# Shaping a nanobody against an ERCC4 domain-containing protein

The target was a bacterial ERCC4 domain-containing protein: MGNYTKAPDFYVIKDTREQEGYYFSAYGSCLGMVEQKLDTGDYAIQGLEDKCCIERKGCIEELAINLGKTKHAFLNEIERMKSFPHKFIILEFELSDLVNFPENSRIPEKNKAKLKITGKYMLKCLMEFQLYDDVHVLFCGNKRNGFLTVSSILKRINEMYTVGRKK

The starting nanobody, numbered sequentially rather than by an antibody scheme: QVQLQESGGGLVQPGGSLRLSCAASGSVSRIGIIGWYRQAPGKQREQVATIDKGGNINYADSVKGRFTISRDNAKNTVYLQMNSLKPEDTAVYYCNAKVLINDYGYRDSWGQGTQVTVSS

Co-folded model of the target and the binder:
């Protein structure tokens, strides 16, 4: 006869500043979602706030701003992410959208020729975050697949820090 | 398309009580989470209390034991009973609903807010 320890159920925390984000209903080990201020990142697990940091980018234009006009602030955020053992940037667009930027962007045609930032430069920055800052960059393609990816990450993190890896 | 109307705010002395009401109308069946947030001058908005479709309730630590959220589904109304009020509870209180778009996304709907002032 063996005893089982099942991973405890958990709430997802959504940062108060995250707009039009994911909805986590009660399902499986997830009890649902609460909104709470997070110092870094958009989503966390209540009770494991210091273990996982997840940053969501809903469109390529947002990333272009972060890596261009507001780069100083964004790099400060990356620096704060380094204190987390598990850190992710979730991109709700495809790699092809990045490398062909601004082709499939929402930027008006008249403004595309004025852009200083390129897809090649953004790819370089993202790979540097992976190589130097141990940030997992995930091209999820769309919001639905971003949600499914974040859901899986949070469930795995909860298991890792409670019952450990299951075979 | 969910509309939220708050009522019940006002001026109260420390230690007093108030009951806030939030009446929801429109596509109320799409509400996934509904509750109360507050914002004091010069501060960021913070969650106070929420209740989801399954009846799961969450409170901010600062209000646990003093505030109680409840729901009347027949009236599509959510209440916040605020007891043992303190000066630091002074804020504009907003009703908020997370209205489901689909299985994974939502939009926020906000009321206009109601002022709660706790002063002697």
């Amino acid at each position: 006869m063996g005893n089982y320890t099942k991973a405890p159920d958990f709430y997802v925390i959504k940062d108060t500043r995250e707009q039009e984000g994911y909805y986590f209903s009660a399902y499986g080990s997830c009890l649902g979602m609460v909104e709470q201020k997070l110092d870094t990142g958009d989503y966390a697990i209540q009770g494991l706030e210091d273990k996982c940091c997840i940053e969501r980018k809903g469109c390529i234009e947002e990333l272009a701003i972060n890596l261009g006009k507001t780069k100083h602030a964004f790099l400060n955020e990356i620096e704060r992410m380094k204190s987390f053992p598990h850190k992710f940037i979730i991109l709700e667009f495809e790699l092809s959208d990045l490398v062909n930027f601004p082709e499939n962007s929402r930027i008006p045609e008249k403004n595309k020729a004025k852009l200083k930032i390129t897809g090649k430069y953004m790819l370089k920055c993202l790979m540097e975050f992976q190589l130097y800052d141990d940030v997992h960059v995930l091209f999820c393609g769309n919001k639905r697949n971003g949600f499914l990816t974040v859901s899986s990450i949070l469930k795995r993190i909860n298991e890792m820090y409670t019952v450990g890896r299951k075979k | 398309q969910v509309q939220l109307q708050e009522s019940g705010g006002g001026l109260v002395q420390p230690g007093g009580s108030l009951r806030l009401s939030c009446a929801a109308s429109g596509s109320v069946s799409r509400i996934g989470i509904i509750g109360w947030y507050r914002q004091a001058p010069g501060k960021q908005r913070e969650q106070v209390a929420t209740i989801d479709k399954g009846g799961n309730i969450n409170y901010a630590d600062s209000v646990k034991g003093r505030f109680t959220i409840s729901r009347d589904n027949a009236k599509n109304t959510v209440y916040l009973q605020m007891n043992s009020l303190k000066p630091e509870d002074t804020a504009v209180y907003y009703c908020n609903a997370k209205v489901l778009i689909n299985d994974y996304g939502y939009r926020d709907s906000w009321g206009q807010g109601t002022q709660v002032t706790v002063s002697s």

Every structure and outcome here was predicted by computer, and nothing was measured in a lab.

## CDR1 and CDR2

The first mutant combined G32S and D52N. The binder's Gly32 had made a backbone hydrogen bond to target Tyr23, while its Asp52 only grazed target Leu31. Following these swaps, the complex showed improved predicted binding. Ser32 rested against Tyr23, and Asn52 hydrogen-bonded to the backbone of target Met33. The pair became the baseline, the best design so far, though neither swap could yet be credited alone.

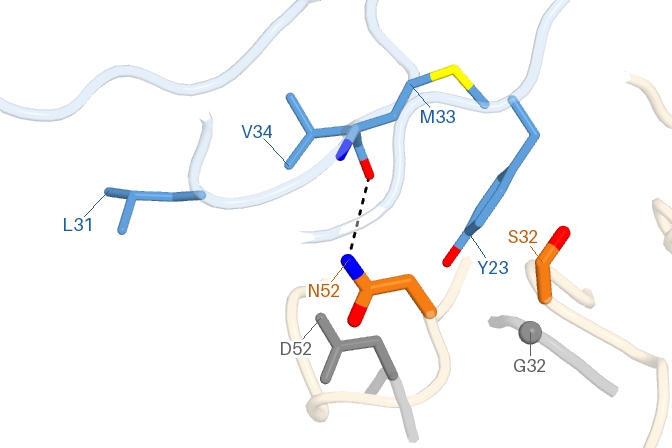
G32S and D52N near target Tyr23, Leu31, Met33 and Val34, with old side chains gray, new ones orange and target residues blue. In every panel, a dashed line is a polar contact in that particular model; only those that persist from model to model count as bonds in the text.

S32G removed the serine side chain lying against target Tyr23. With it, the binder's modelled hold tightened. Gly32 recovered its backbone hydrogen bond, and binder Ile33 touched Tyr23 again, suggesting that a side chain had been in the way. The new baseline differed from the start only by D52N, which therefore explained the earlier gain.

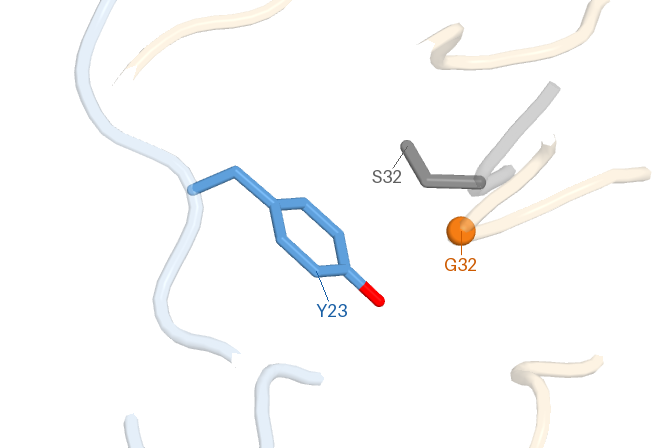
S32G beside target Tyr23.

N58Y replaced a CDR2 asparagine that lay against target Gln36. The predicted effect on binding was negative. Tyr58 hydrogen-bonded to Gln36 and reached target Tyr11 and Val34, but binder Asn56 lost Tyr11, and Asn52 changed backbone partners. The ring may have displaced its neighbors, and the swap was dropped.

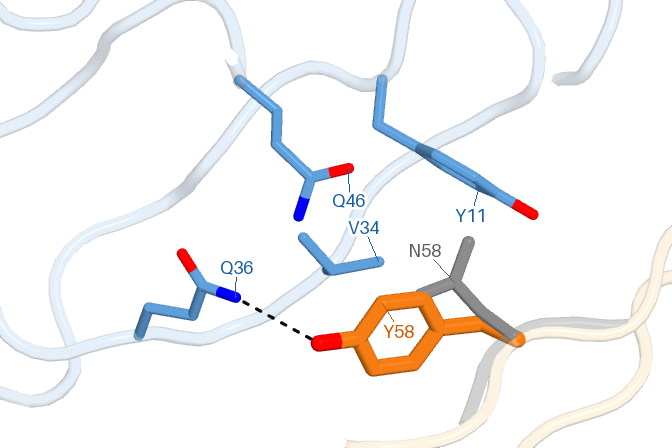
N58Y near target Tyr11, Val34, Gln36 and Gln46, with the old binder laid onto the new pose.

I33M changed a CDR1 isoleucine touching target Tyr23, Met33 and Val34. Its predicted affinity was higher than the baseline's, and it was kept. The binder's new methionine touched only Tyr23, but the pose shifted: framework residues Tyr37 and Gln47 settled against target Glu35 and Val34, respectively, and Asn52 bonded to the backbone of target Leu31. A flexible chain may have eased this fit, although N58Y had made similar contacts without benefit.

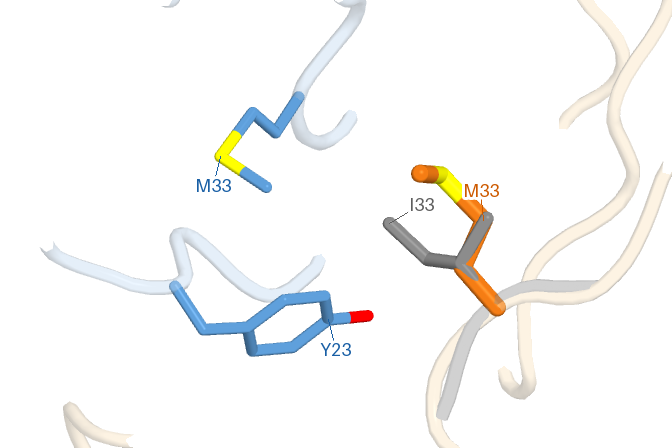
I33M near target Tyr23 and Met33, with the old binder laid onto the new pose.

In this pose, binder Asn58 lay against target Tyr11 and Val34. The binder bearing N58L was predicted to underperform the baseline by a wide margin. Leucine kept both contacts, but binder Tyr37 lost its packing with target Glu35, and Asn56 with target Leu31. Even beside nonpolar partners, the polar amide apparently suited the local arrangement better.

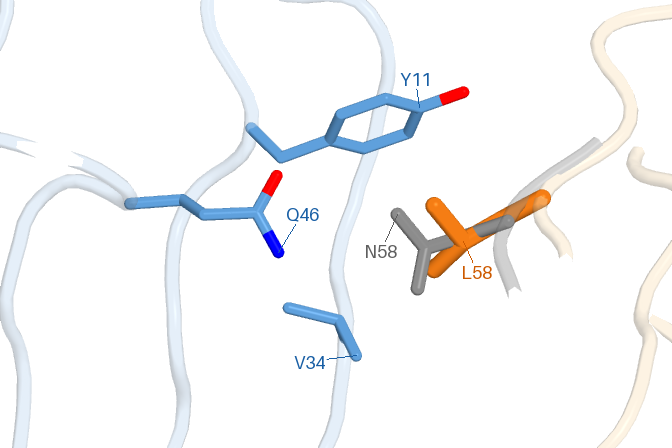
N58L near target Tyr11, Val34 and Gln46.

N52D restored aspartate where binder Asn52 had bonded to the backbone of target Leu31. The change seemed to hurt predicted binding. Asp52 hardly reached Leu31, and binder Ile57 and Asn58 lost their contacts with target Tyr11. Asparagine can donate a hydrogen bond to a backbone carbonyl, whereas charged aspartate cannot, which probably explains both results at this position.

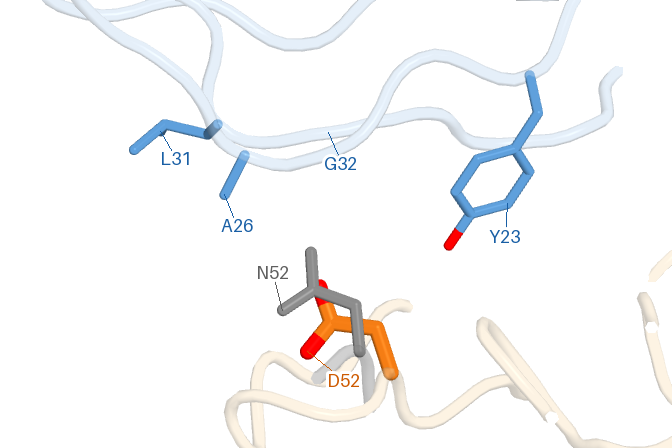
N52D near target Tyr23, Ala26, Leu31 and Gly32.

## CDR3 and its neighbors

Binder Tyr104 shared a backbone-to-backbone hydrogen bond with target Tyr23 and leaned on Lys143, Arg144 and Phe147 in a target helix. Following Y104D, predicted binding was severely impaired. No reliable pose emerged. Aspartate might look attractive beside positive residues, but lysine and arginine also have long nonpolar stems, and covering these and Phe147 probably mattered more than charge.

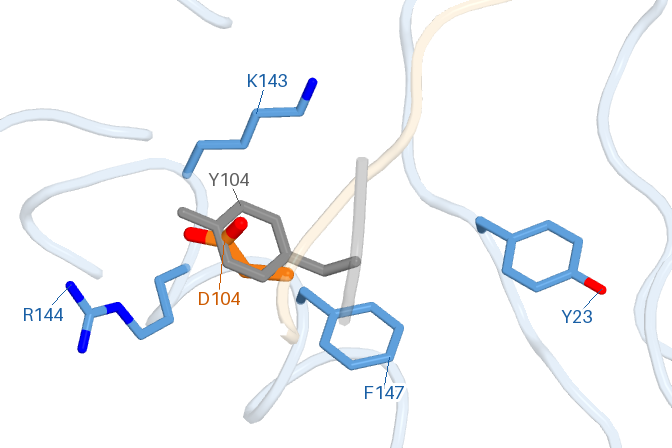
Y104D with target Tyr23, Lys143, Arg144 and Phe147.

Y106W enlarged a binder tyrosine that hydrogen-bonded to target Lys14 and nestled against Lys14, Tyr22, Tyr23 and Met33. With this swap, the modelled hold loosened sharply. The pose shifted, and tryptophan lay along target Lys14 and Gln19 through Tyr22, without the hydrogen bond. The site seemed to suit tyrosine's smaller ring and hydroxyl.

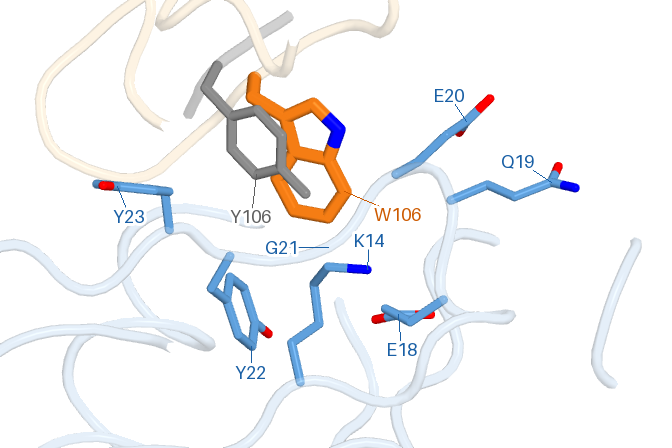
Y106W near target Lys14 and Glu18 through Tyr23.

G105P replaced a binder glycine that only brushed target Tyr23 and Lys143. Its computed effect was strongly negative, and the binder could not be placed with confidence. Proline restricts the backbone and lacks an amide hydrogen, so it may have distorted the loop between Tyr104 and Tyr106.

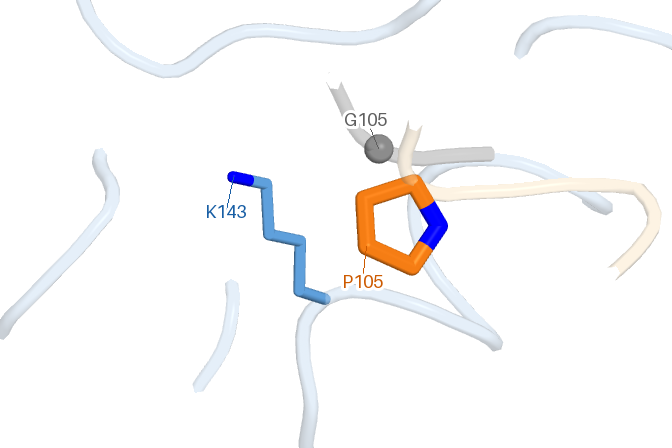
G105P beside target Lys143.

Another mutant paired N52Y with Y104R, altering the binder's link to the target Leu31 backbone and its ring against target Lys143, Arg144 and Phe147. Predicted affinity was far lower than the baseline's, with no dependable pose. Tyr52 may have been too bulky, and Arg104 may have been repelled by the positive patch, but their effects could not be separated.

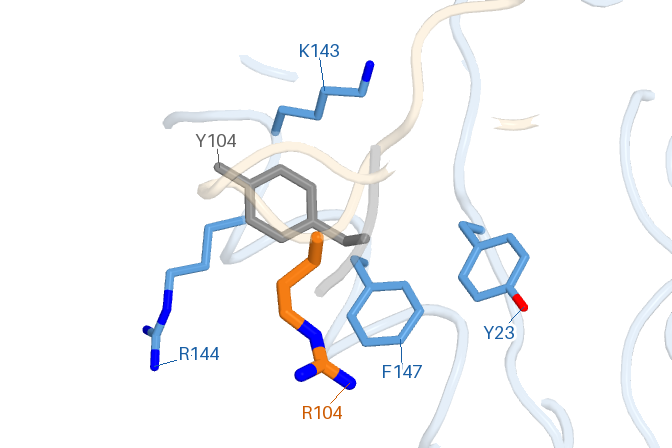
The Y104R swap with target Tyr23, Lys143, Arg144 and Phe147.

G105S returned to the binder glycine at the fringe of target Tyr23 and Lys143. This mutant outperformed the baseline in the prediction and replaced it. Serine merely skimmed those residues and target Gly21, so contacts did not explain the gain. It may have steadied the loop without proline's severe constraint.

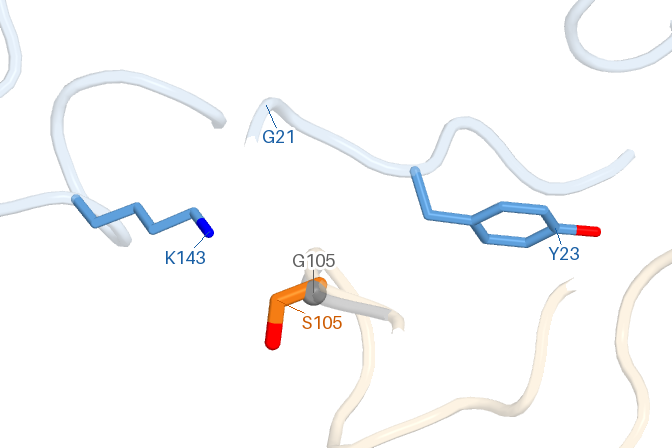
G105S near target Gly21, Tyr23 and Lys143.

## Around target Tyr23 and Glu35

Binder Lys98 lay against target Tyr23 and formed a salt bridge with target Glu35. The K98V change seemed to hurt predicted binding badly. Valine still touched Tyr23, but the salt bridge vanished, as did the hydrogen bond from binder Tyr106 to target Lys14. Losing the charge pair was the likeliest cause.

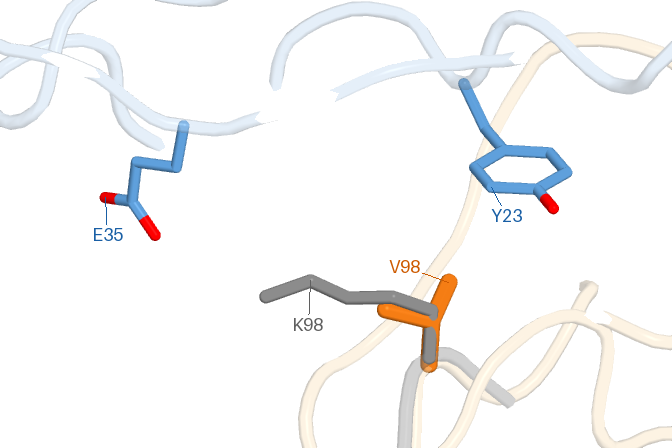
K98V near target Tyr23 and Glu35.

G32E added an acidic side chain to the binder glycine whose backbone bonded to target Tyr23. Following this swap, the complex showed greatly impaired binding in the model. Glu32 kept the bond and pressed against Tyr23, but CDR2 lost contacts with target Leu31 and Tyr11. As with serine, a side chain here seemed to disturb the fit.

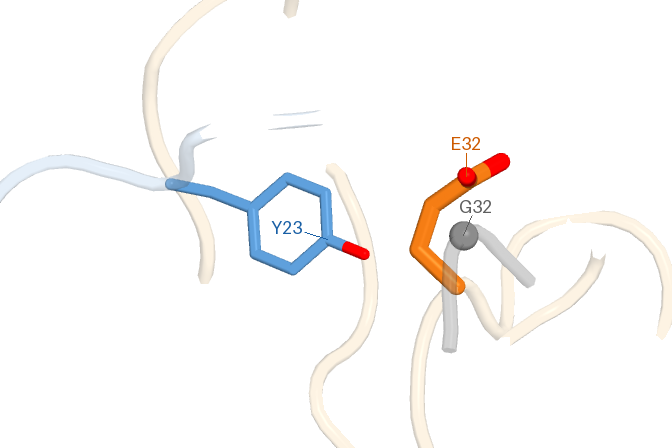
G32E beside target Tyr23.

Y106W was tried again, now alongside Ser105, with binder Tyr106 still bonded to target Lys14 and touching Tyr22, Tyr23 and Met33. The predicted hold loosened greatly. Tryptophan lay against target Lys14, Gly21, Tyr22 and Tyr23, but again lacked the hydrogen bond and the Met33 contact. Extra aromatic surface apparently could not replace them.

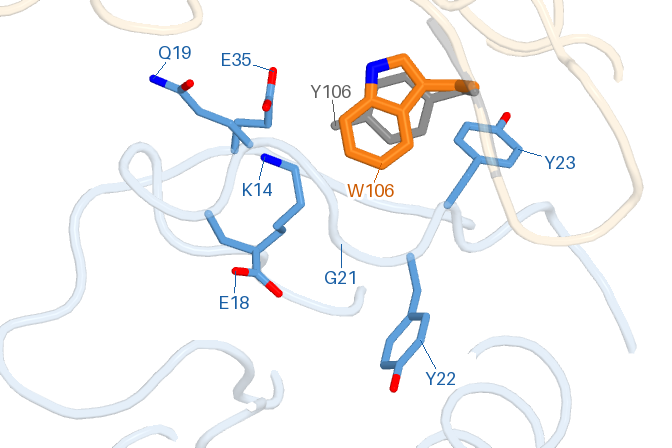
Y106W near target Lys14, Glu18, Gln19, Gly21, Tyr22, Tyr23 and Glu35.

K98L put a different nonpolar residue in place of the binder lysine that touched target Tyr23 and paired with Glu35. The modelled effect was strongly negative. The pose shifted, leaving leucine against target Lys14 and breaking CDR2's hydrogen bonds to target Leu31. Like valine, leucine offered Glu35 no charged partner, the probable shared cause.

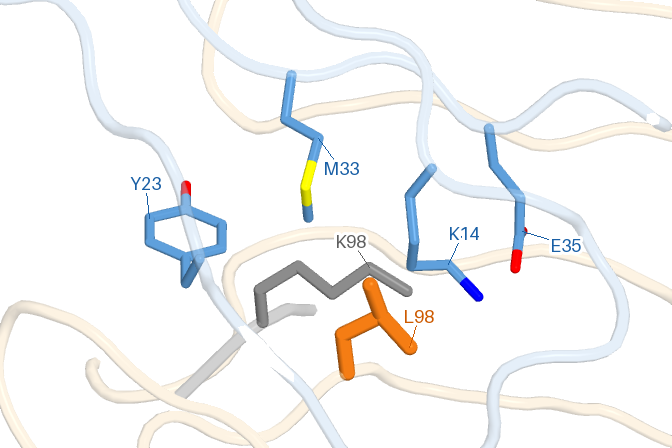
K98L near target Lys14, Tyr23, Met33 and Glu35.

## The patches at target Tyr11 and Phe147

N58K lengthened the binder residue resting on target Tyr11 and Val34. Its predicted affinity was lower than the baseline's. Lysine kept both contacts and added a hydrogen bond to target Gln46, but binder Asn56 lost its bond to target Leu31. As with tyrosine and leucine, a larger residue seemed to unsettle nearby contacts.

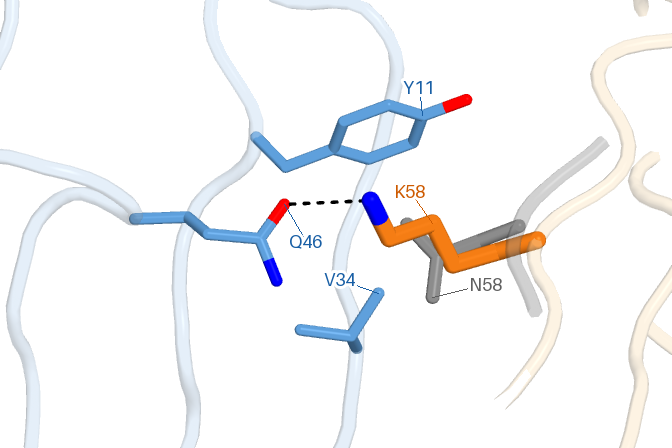
N58K near target Tyr11, Val34 and Gln46.

Y104S removed the binder ring covering target Lys143, Arg144 and Phe147. This mutant was predicted to fall far short of the baseline. Serine kept the backbone bond to target Tyr23 but, in the helix, touched only Phe147. A new salt bridge between binder Asp103 and target Arg144 apparently could not repay the lost packing.

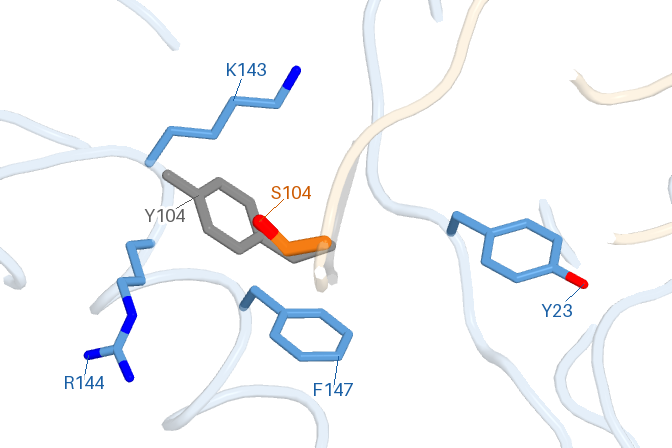
Y104S near target Tyr23, Lys143, Arg144 and Phe147.

Y104I and S105V together replaced that same ring and the binder serine skimming target Gly21, Tyr23 and Lys143. The changes seemed to do essentially nothing to predicted binding, and the baseline stayed. Ile104 preserved the tyrosine's contacts, Val105 met Lys143, and binder Asp103 paired with Arg144. Nonpolar bulk may thus serve without a ring, although Val105 or the salt bridge could have masked a loss.

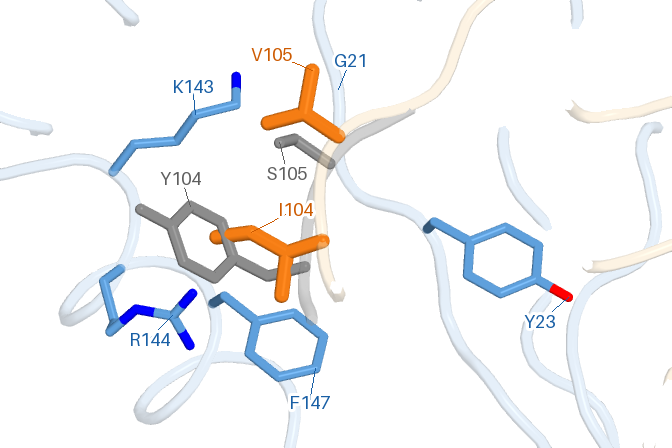
Y104I and S105V near target Gly21, Tyr23, Lys143, Arg144 and Phe147.

## The whole interface

The best design carried I33M, D52N and G105S, and was predicted to bind far better than the start, with a confidently modelled interface.

Its sequence was: QVQLQESGGGLVQPGGSLRLSCAASGSVSRIGMIGWYRQAPGKQREQVATINKGGNINYADSVKGRFTISRDNAKNTVYLQMNSLKPEDTAVYYCNAKVLINDYSYRDSWGQGTQVTVSS

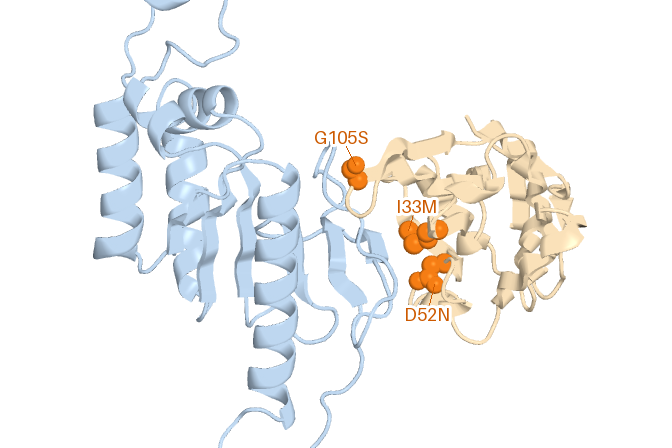
The final complex, with the target pale blue, the binder pale orange and side chains that differ from the start as orange spheres.

The predictions favored a CDR3 anchored by Lys98 against target Glu35, Tyr106 against target Lys14, and a bulky, largely nonpolar residue at 104 covering target Lys143, Arg144 and Phe147. Target Tyr23 was a hub, meeting binder Gly32, Lys98, Leu100, Tyr104 and Tyr106. In CDR2, they favored Asn52 as a donor to the target backbone and a compact Asn58 beside target Tyr11 and Val34. Framework Tyr37 and Gln47 also held target Glu35, though neither was varied. Binder Met33 and Ser105 appeared to help indirectly.

On the binder, the predictions argued against side chains at 32, aspartate at 52, larger residues at 58, nonpolar replacements at 98, small polar residues at 104, proline at 105 and tryptophan at 106. A new contact was seldom favored when it cost an established one.